The target was a bacterial GIY-YIG domain-containing protein, and the sequence used may represent a single domain of it.

Target sequence: MEEFEKIYNTGWSNWKSFPDPRKGDYLIAPLGSGVYQLRNTKCDKYVLFGTGKHLAHRMTSLLPKPFGAGTRNNEDKRRYILNNLQDIEYRTISFIDSNDAKRFESYIKSVEQYLFNT

The binder was an antibody Fv, made of paired heavy-chain and light-chain variable domains.

Starting sequences: VH: EVQLVQSGAEVKKPGASVKVSCKASGYTSTIYVAHWVRQAPGQGLEWIGYIVTYSGSTTYRRKFQGRVTMTADTSTSTVYMELSSLRSEDTAVYYCARTQNPFRPSGYFDYWGQGTLVTVSS VL: DVQVTQSPSSLSASVGDRVTITCRSSQSDLERGIIFDLSWYLHKPGKAPQLLIYEISDRASGVPDRFSGSGSGTDFTLTISSLQPEDFATYYCQQAGEGGITFGQGTKVEIK

Backbone model:
């Protein structure tokens, strides 16, 4: 618990602009396990977060098609991101142990509100 | 400011073991994850493995599996790497390294120990 | 299991030259819009390695702006825009993944 608060406050990568791969930009993500978080800088709100054993591949579902194929549950999220692309930023935390990433997910849900809670 | 201070140089015979220590000092002494990296003469950097100090969990590069043991003593902010069944090709400078943020479990290393030369002479 | 291959293995250059070092990763997901994270280090004999670039293009604290990093596909580049006498060293790229940490073979930069 105390460890997760410290990880949340100091463990994030820098914020990066969400990419448009159609223009040659790419998502920079760590290999392996972790969590990600998106914000809309224009309205100063967190958009969504996620976790995975293969974090980079989990994040691809948020990209515009054909890059963001593979799950219908993300269509509303992708549409929001595309409509607000210039204002969307993302950041990540890598975890060596995927179980720690999963436990950290529960912490994130307890401390932040998101536009998309999935 | 965090510094990683390693134990001194060692000379060993083939078949022996060596145990290298790495102590964090400075304002915050917590080591969350410690990595070990070595460089043999004329060679590049080679990753050996890591230890998660709060759980004792370790992961070793396959080449070292069975010969390397990493331990931590959180009361002294010290981690150890022991390499057994030494051979001449284990002659190298051994480094401990930590990620930029002490609570970031993996990534890149901006804190390094000064290095420990281990010489294995036949 | 991630492998990274650096080129060239060595080079000679003069003070003021632009130097470019490349690193190729065995991992690729460009069709999925991803570049995997990669870091660059400087290493001089008798010194600990020094982080230069992390997250492909971000400079570590205190690193001069003549150092820059970029990525394209599985190819990553460290550029030194104007080589200085203190920049002669061996440079390594590094990736992290499920199988652990992989360093490139190194590129030795010698000043003429």
């Amino acid at each position: 618990m105390e460890e997760f608060e410290k990880i949340y406050n100091t463990g994030w990568s820098n914020w990066k602009s969400f990419p448009d791969p159609r223009k040659g930009d790419y998502l920079i993500a760590p290999l392996g396990s972790g969590v990600y978080q998106l914000r809309n800088t224009k309205c100063d709100k967190y958009v969504l977060f996620g976790t995975g054993k293969h974090l980079a591949h989990r994040m691809t579902s948020l990209l515009p098609k054909p890059f963001g194929a593979g799950t219908r549950n993300n269509e509303d999220k992708r549409r929001y991101i595309l409509n607000n692309l210039q204002d969307i930023e993302y950041r990540t935390i890598s975890f060596i142990d995927s179980n720690d990433a999963k436990r950290f997910e529960s912490y994130i849900k307890s401390v932040e509100q998101y536009l998309f809670n999935t | 400011e965090v510094q990683l201070v390693q134990s001194g140089a060692e000379v060993k015979k083939p078949g022996a073991s060596v145990k290298v220590s790495c102590k964090a000092s400075g304002y915050t002494s917590t080591i969350y994850v410690a990595h070990w990296v070595r460089q043999a003469p004329g060679q590049g950097l080679e990753w050996i493995g890591y230890i998660v100090t709060y759980s004792g969990s370790t992961t070793y590069r396959r080449k070292f599996q069975g010969r390397v043991t990493m331990t931590a003593d959180t009361s002294t902010s010290t981690v150890y790497m022991e390499l057994s069944s030494l051979r001449s090709e284990d002659t190298a400078v051994y480094y401990c390294a930590r990620t930029q943020n002490p609570f970031r479990p993996s990534g890149y290393f901006d804190y390094w120990g000064q290095g420990t030369l281990v010489t294995v002479s036949s | 299991d991630v492998q990274v291959t650096q080129s060239p293995s060595s080079l000679s250059a003069s003070v003021g030259d632009r130097v470019t070092i490349t690193c190729r990763s065995s991992q690729s997901d460009l069709e999925r819009g991803i570049i995997f994270d990669l870091s660059w280090y400087l290493h001089k004999p008798g010194k600990a390695p020094q982080l230069l670039i992390y997250e492909i293009s971000d400079r570590a604290s205190g690193v001069p702006d003549r150092f820059s990093g970029s990525g394209s596909g599985t190819d990553f580049t460290l550029t030194i825009s104007s080589l200085q006498p203190e920049d002669f060293a061996t440079y390594y790229c590094q990736q992290a993944g499920e199988g652990g940490i992989t360093f490139g073979q190194g590129t030795k930069v010698e000043i003429k």

The site had two main parts. Light-chain CDR-L1 lay along the target loop from Tyr26 to Leu31 and reached the helical residues Ala56, His57 and Thr60, while CDR-L2 met target Asn14, Lys16 and Ile28. The heavy-chain loops gathered around target Ile96 and extended to the region around target Ile7. Residues are numbered sequentially along each chain, without an antibody numbering scheme.

All structures and binding changes described here were computed, and none was measured. Each trial was compared with the best design up to that point, called the parent sequence.

## Trial 1: heavy-chain Tyr54Pro

Heavy-chain Tyr54Pro was predicted to be tolerated. In CDR-H2, the tyrosine had donated a hydrogen bond to target Asp100, whereas proline made no lasting contact. That bond apparently contributed little, perhaps because water can satisfy an exposed carboxylate about as well. With nothing gained, the parent sequence was kept.

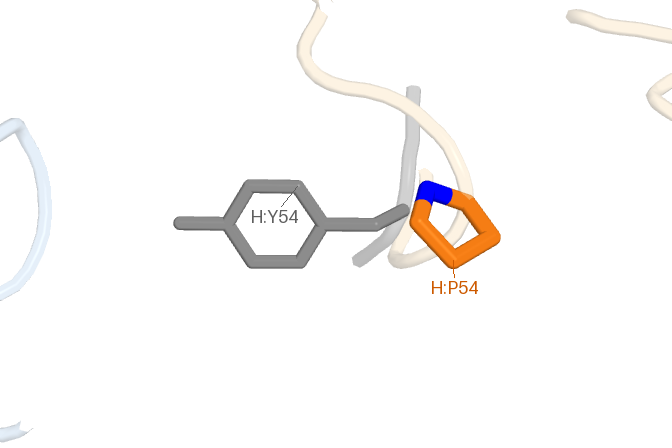
Heavy-chain Tyr54Pro is shown with the old binder laid onto the new pose, the old side chain gray and the new one orange; target residues, blue in close-ups, are too distant to appear here. These views use one predicted model apiece and draw its polar contacts as dashes; the discussion ignores those that don't recur across predictions.

## Trial 2: light-chain Glu98Ala

Light-chain Glu98Ala was predicted to weaken binding and was not kept. This CDR-L3 glutamate had only grazed target Gly32, Lys53 and His54, yet with alanine the complex could not be modelled with confidence. Such faint contacts did not explain the result, although a longer-range attraction to target Lys53 may have mattered.

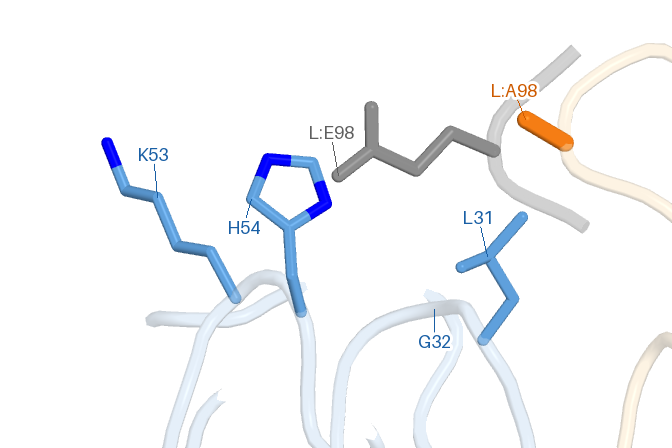
Light-chain Glu98Ala is shown with target Leu31, Gly32, Lys53 and His54.

## Trial 3: light-chain Asp58Leu

Predicted binding was essentially unchanged by light-chain Asp58Leu. The CDR-L2 aspartate had formed a hydrogen bond with target Asn14 and a salt bridge with target Lys16. Leucine's side chain could do neither and merely brushed Asn14.

Elsewhere, heavy-chain Tyr32 gained a hydrogen bond to target Lys6, and light-chain Gln27 and Gln95 settled against target Leu31. These gains may have offset the loss. The parent sequence retained aspartate.

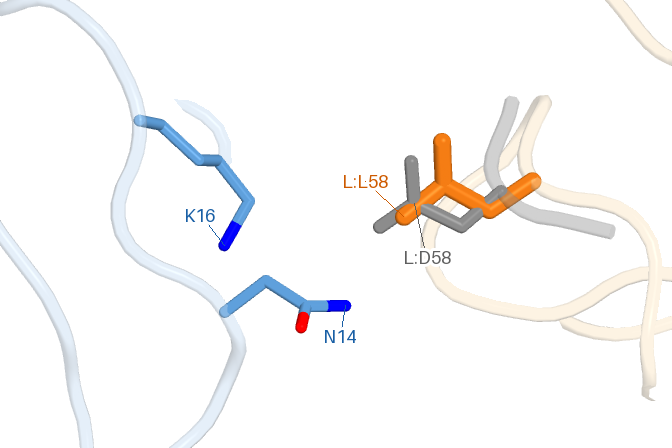
Light-chain Asp58Leu appears beside target Asn14 and Lys16.

## Trial 4: light-chain Gly33Trp

Light-chain Gly33Trp, in CDR-L1, was predicted to be damaging and was discarded. The glycine had lain close enough to target Leu27 for their backbones to hydrogen-bond. With tryptophan, no reliable binding arrangement emerged. Glycine allows close approach and unusual backbone angles, and a large side chain could have interfered with either.

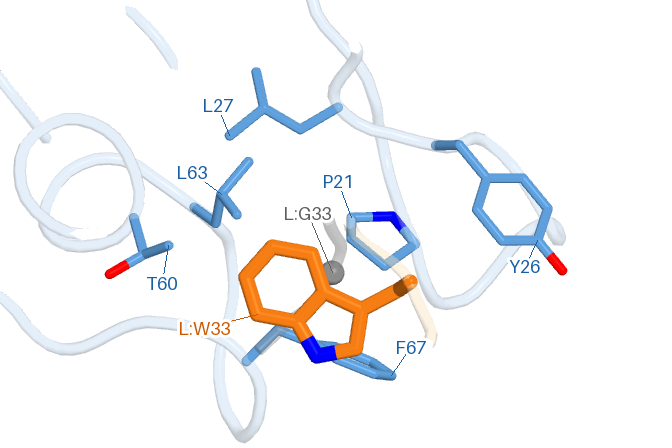
Light-chain Gly33Trp is shown among target Pro21, Tyr26, Leu27, Thr60, Leu63 and Phe67.

## Trial 5: light-chain Gly33Tyr

At the same position, light-chain Gly33Tyr was predicted to weaken binding. The placement of the antibody again became uncertain, so the fate of the backbone bond to target Leu27 could not be read. A somewhat smaller ring with a hydroxyl seemed no remedy. Glycine stayed, though only bulky aromatic replacements had been examined.

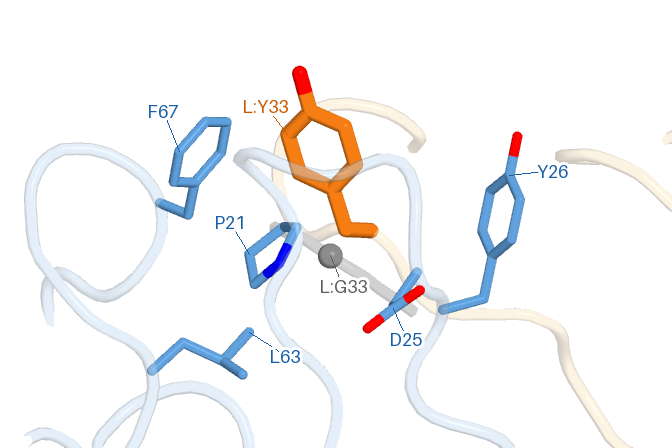
Light-chain Gly33Tyr is shown among target Pro21, Asp25, Tyr26, Leu63 and Phe67.

## Trial 6: light-chain Phe36Tyr

Light-chain Phe36Tyr was predicted to strengthen binding greatly, and the variant became the parent sequence. In CDR-L1, both the old and new rings rested against target Leu31 and Ala56. The new contacts arose in CDR-L3: light-chain Gln95 met target Leu31, light-chain Glu98 hydrogen-bonded to target Ser98, and light-chain Ile101 packed against target Ile96.

Tyrosine differs from phenylalanine only by a hydroxyl, and no hydrogen bond from that group to the target was evident. It may have adjusted how the neighbouring loops sat, but the ring's own contacts did not account for so large a gain.

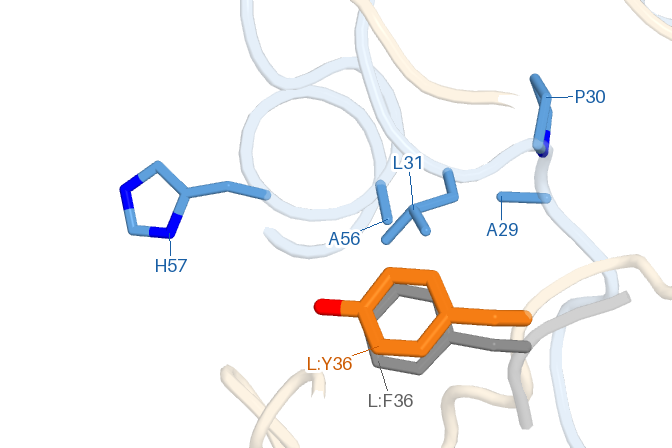
Light-chain Phe36Tyr appears with target Ala29, Pro30, Leu31, Ala56 and His57.

## Trial 7: light-chain Ile56Tyr

The CDR-L2 mutation light-chain Ile56Tyr was predicted to be damaging. Both side chains packed against target Ile28, but contacts changed elsewhere. Light-chain Asp29 gained a hydrogen bond to target His57, and light-chain Leu30 gained contact with target Tyr26. Meanwhile, light-chain Arg32, Gln95 and Glu98 lost their respective contacts with target Phe67, Leu31 and Ser98.

Accommodating the larger ring may have unsettled the wider light-chain fit, even though the local contact survived. Isoleucine was retained.

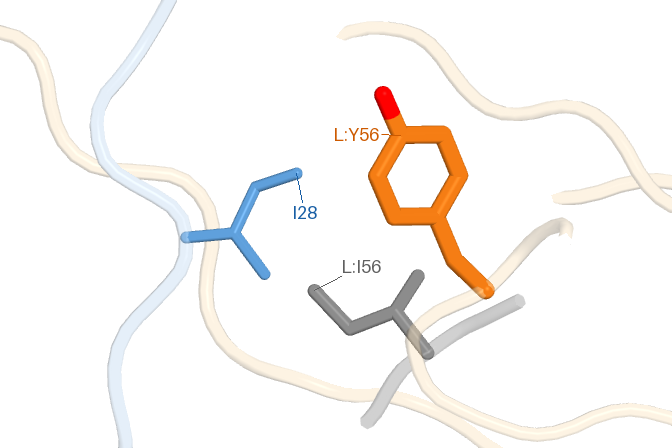
Light-chain Ile56Tyr is shown next to target Ile28.

## Trial 8: heavy-chain Arg104Ser + light-chain Asp37Pro

Heavy-chain Arg104Ser + light-chain Asp37Pro was predicted to be advantageous, and both mutations entered the parent sequence. In CDR-H3, arginine had made no persistent target contact, whereas the short serine nestled against target Ser94 and hydrogen-bonded to its backbone. In CDR-L1, aspartate had shared a backbone hydrogen bond with target Ala29. Proline, which lacks a backbone amide hydrogen, instead laid its ring against target Ala29 and Pro30.

The antibody also shifted on the target. Heavy-chain Val52 and Pro105 gained packing with target Ile96, and heavy-chain Tyr54 regained its bond to target Asp100. Contacts were lost between heavy-chain Phe103 and target Lys6, heavy-chain Ser106 and target Ile96, and light-chain Val2 and target Leu31. Because the mutations arrived together, neither could be credited alone.

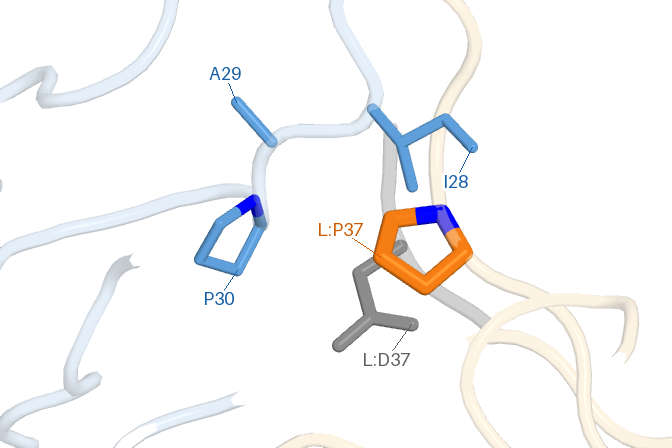
Light-chain Asp37Pro is shown with target Ile28, Ala29 and Pro30.

## Trial 9: heavy-chain Tyr108Pro

Heavy-chain Tyr108Pro was predicted to be neutral. Neither residue at this CDR-H3 position engaged the target consistently, which probably explained why so drastic a substitution mattered so little. Heavy-chain Ser104 lost its packing against target Ser94 without evident cost. The mutation was not carried forward.

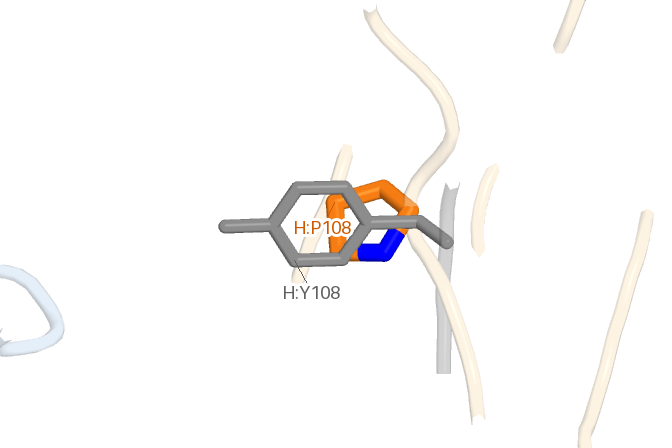
Heavy-chain Tyr108Pro is shown with no target residue near enough to be drawn.

## Trial 10: heavy-chain Val52Ala

Shortening a CDR-H2 side chain with heavy-chain Val52Ala was predicted to be tolerated. Valine had packed against target Ile96, which alanine scarcely reached. Heavy-chain Val33, Tyr50 and Pro105 also surrounded that isoleucine, so the remaining hydrophobic cover may have been sufficient. The parent sequence did not change.

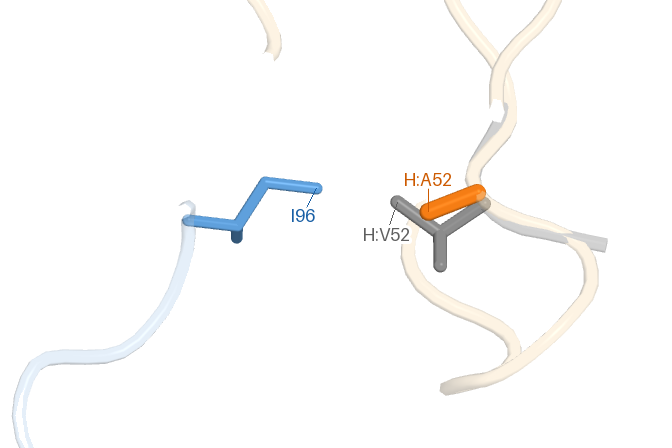
Heavy-chain Val52Ala appears beside target Ile96, with the old binder laid onto the new pose.

## Trial 11: light-chain Tyr36Val

Light-chain Tyr36Val was predicted to weaken binding and was dropped. In this parent sequence, the tyrosine spanned target Pro30 and Leu31, while valine reached only Leu31. A new contact between heavy-chain Phe103 and target Met1 did not make up the difference. Hydrophobicity alone seemed insufficient, since a short, branched side chain offers less surface to the target loop than a ring does.

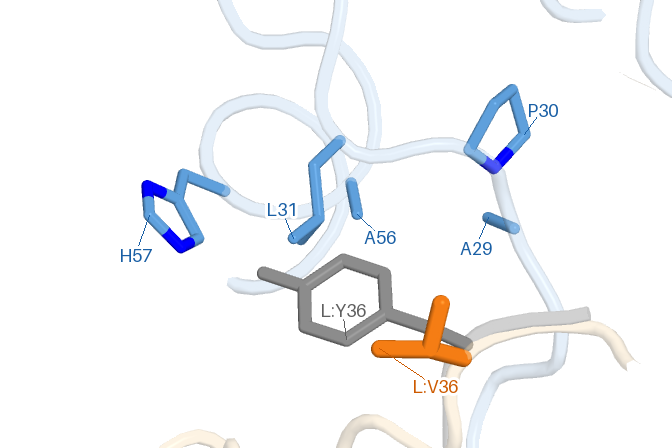
Light-chain Tyr36Val is shown with target Ala29, Pro30, Leu31, Ala56 and His57.

## Trial 12: light-chain Tyr36Phe

Restoring the starting residue through light-chain Tyr36Phe was predicted to be damaging. Phenylalanine kept the contact with target Leu31 but, like valine, lost Pro30. Light-chain Ile35 gained a backbone hydrogen bond with target Ala29, and light-chain Pro37 picked up target Ile28, suggesting that CDR-L1 sat a little differently.

This comparison isolated the hydroxyl and agreed with trial 6: an aromatic ring alone did not match tyrosine. The hydroxyl may have helped position the ring and its loop. Tyrosine remained in the parent sequence.

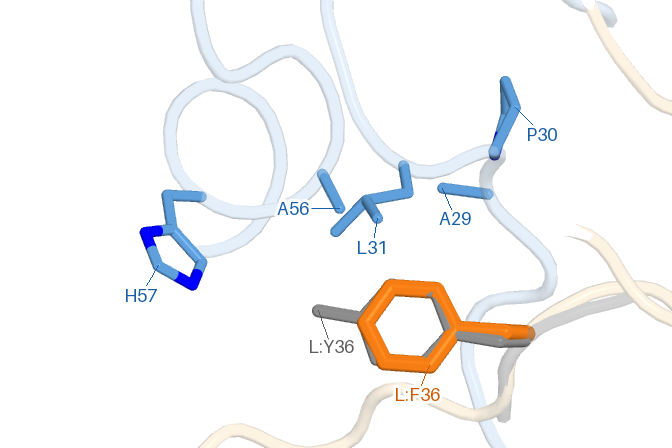
Light-chain Tyr36Phe appears alongside target Ala29, Pro30, Leu31, Ala56 and His57.

## Trial 13: heavy-chain Tyr54Lys + light-chain Tyr36Asn

Together, heavy-chain Tyr54Lys + light-chain Tyr36Asn were predicted to weaken binding, and neither was kept. The lysine gave up the hydrogen bond to target Asp100 and brought a positive charge close to target Arg103. The small, polar asparagine made only glancing contact with target Leu31, where tyrosine had covered Pro30 and Leu31. Light-chain Pro37 also traded target Pro30 for Ile28.

The other substitutions at light-chain position 36 made asparagine a likely contributor, but charge repulsion could also have played a part, and the effects were not separated.

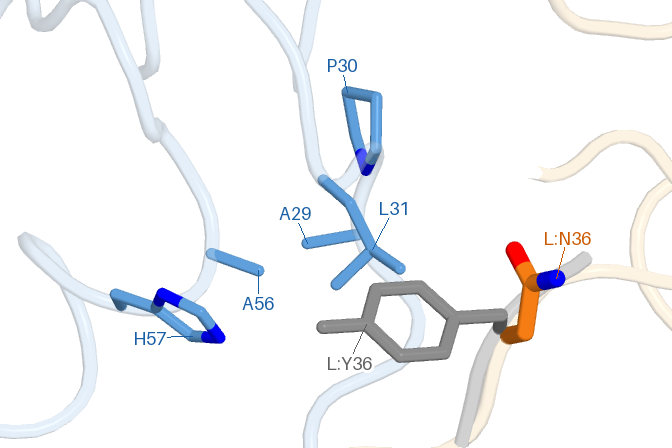
Light-chain Tyr36Asn is shown near target Ala29, Pro30, Leu31, Ala56 and His57.

## Trial 14: light-chain Asp29Arg + Glu55Gln

Light-chain Asp29Arg + Glu55Gln was predicted to be damaging, so the parent sequence stood. The CDR-L1 aspartate had hydrogen-bonded to target His57, whereas arginine found no stable partner. The CDR-L2 glutamate had formed a salt bridge with target Lys16, while neutral glutamine only skimmed target Ser13, Lys16, Ile28 and Thr92.

A new backbone bond between light-chain Ile35 and target Ala29, and packing of light-chain Pro37 against target Ile28, did not compensate. Each mutation removed a carboxylate from a suitable partner, so either or both could have been responsible.

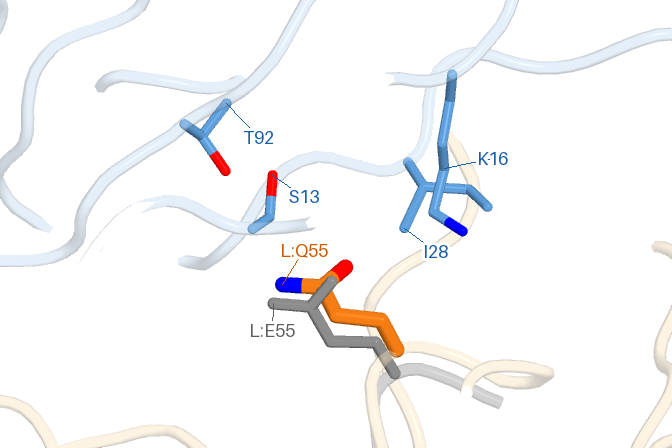
Light-chain Glu55Gln is shown with target Ser13, Lys16, Ile28 and Thr92.

## The design and its interface

The best design overall came from trial 8. It carried heavy-chain Arg104Ser + light-chain Phe36Tyr + light-chain Asp37Pro and was predicted to bind far more strongly than the starting design, with a confidently modelled interface.

Final sequences: VH: EVQLVQSGAEVKKPGASVKVSCKASGYTSTIYVAHWVRQAPGQGLEWIGYIVTYSGSTTYRRKFQGRVTMTADTSTSTVYMELSSLRSEDTAVYYCARTQNPFSPSGYFDYWGQGTLVTVSS VL: DVQVTQSPSSLSASVGDRVTITCRSSQSDLERGIIYPLSWYLHKPGKAPQLLIYEISDRASGVPDRFSGSGSGTDFTLTISSLQPEDFATYYCQQAGEGGITFGQGTKVEIK

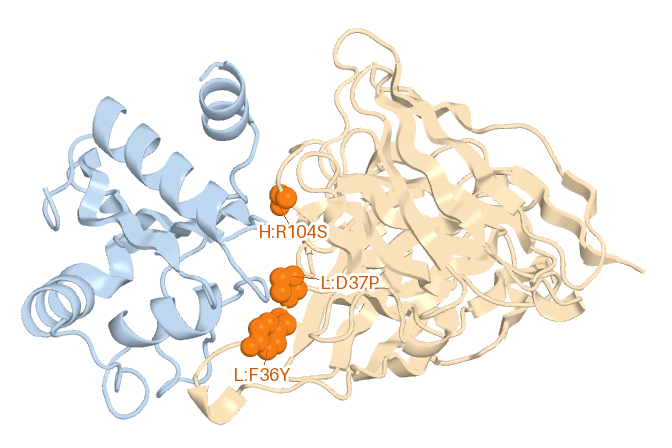
The whole final complex is shown with the target pale blue, the binder pale orange and the side chains that differ from the start as orange spheres.

The predictions favored a light-chain CDR-L1 fitted closely to the target loop from Tyr26 to Leu31. The clearest preference was for tyrosine at light-chain position 36, over both phenylalanine and valine. Light-chain Pro37 and heavy-chain Ser104 were favored as a pair. Acidic residues were preferred at light-chain position 98 and, judged jointly, at light-chain positions 29 and 55, facing target His57 and Lys16.

On the heavy chain, Val33, Tyr50 and Pro105 provided hydrophobic cover for target Ile96, and Phe103 bonded to its backbone, although none of these was varied. Heavy-chain positions 52, 54 and 108 and light-chain position 58 each tolerated a substitution.

The predictions argued against bulky aromatics in place of light-chain Gly33 or Ile56 and, less certainly, against a positive charge near target Arg103. They favored keeping glycine where the backbones met, isoleucine against target Ile28, and tyrosine across target Pro30 and Leu31.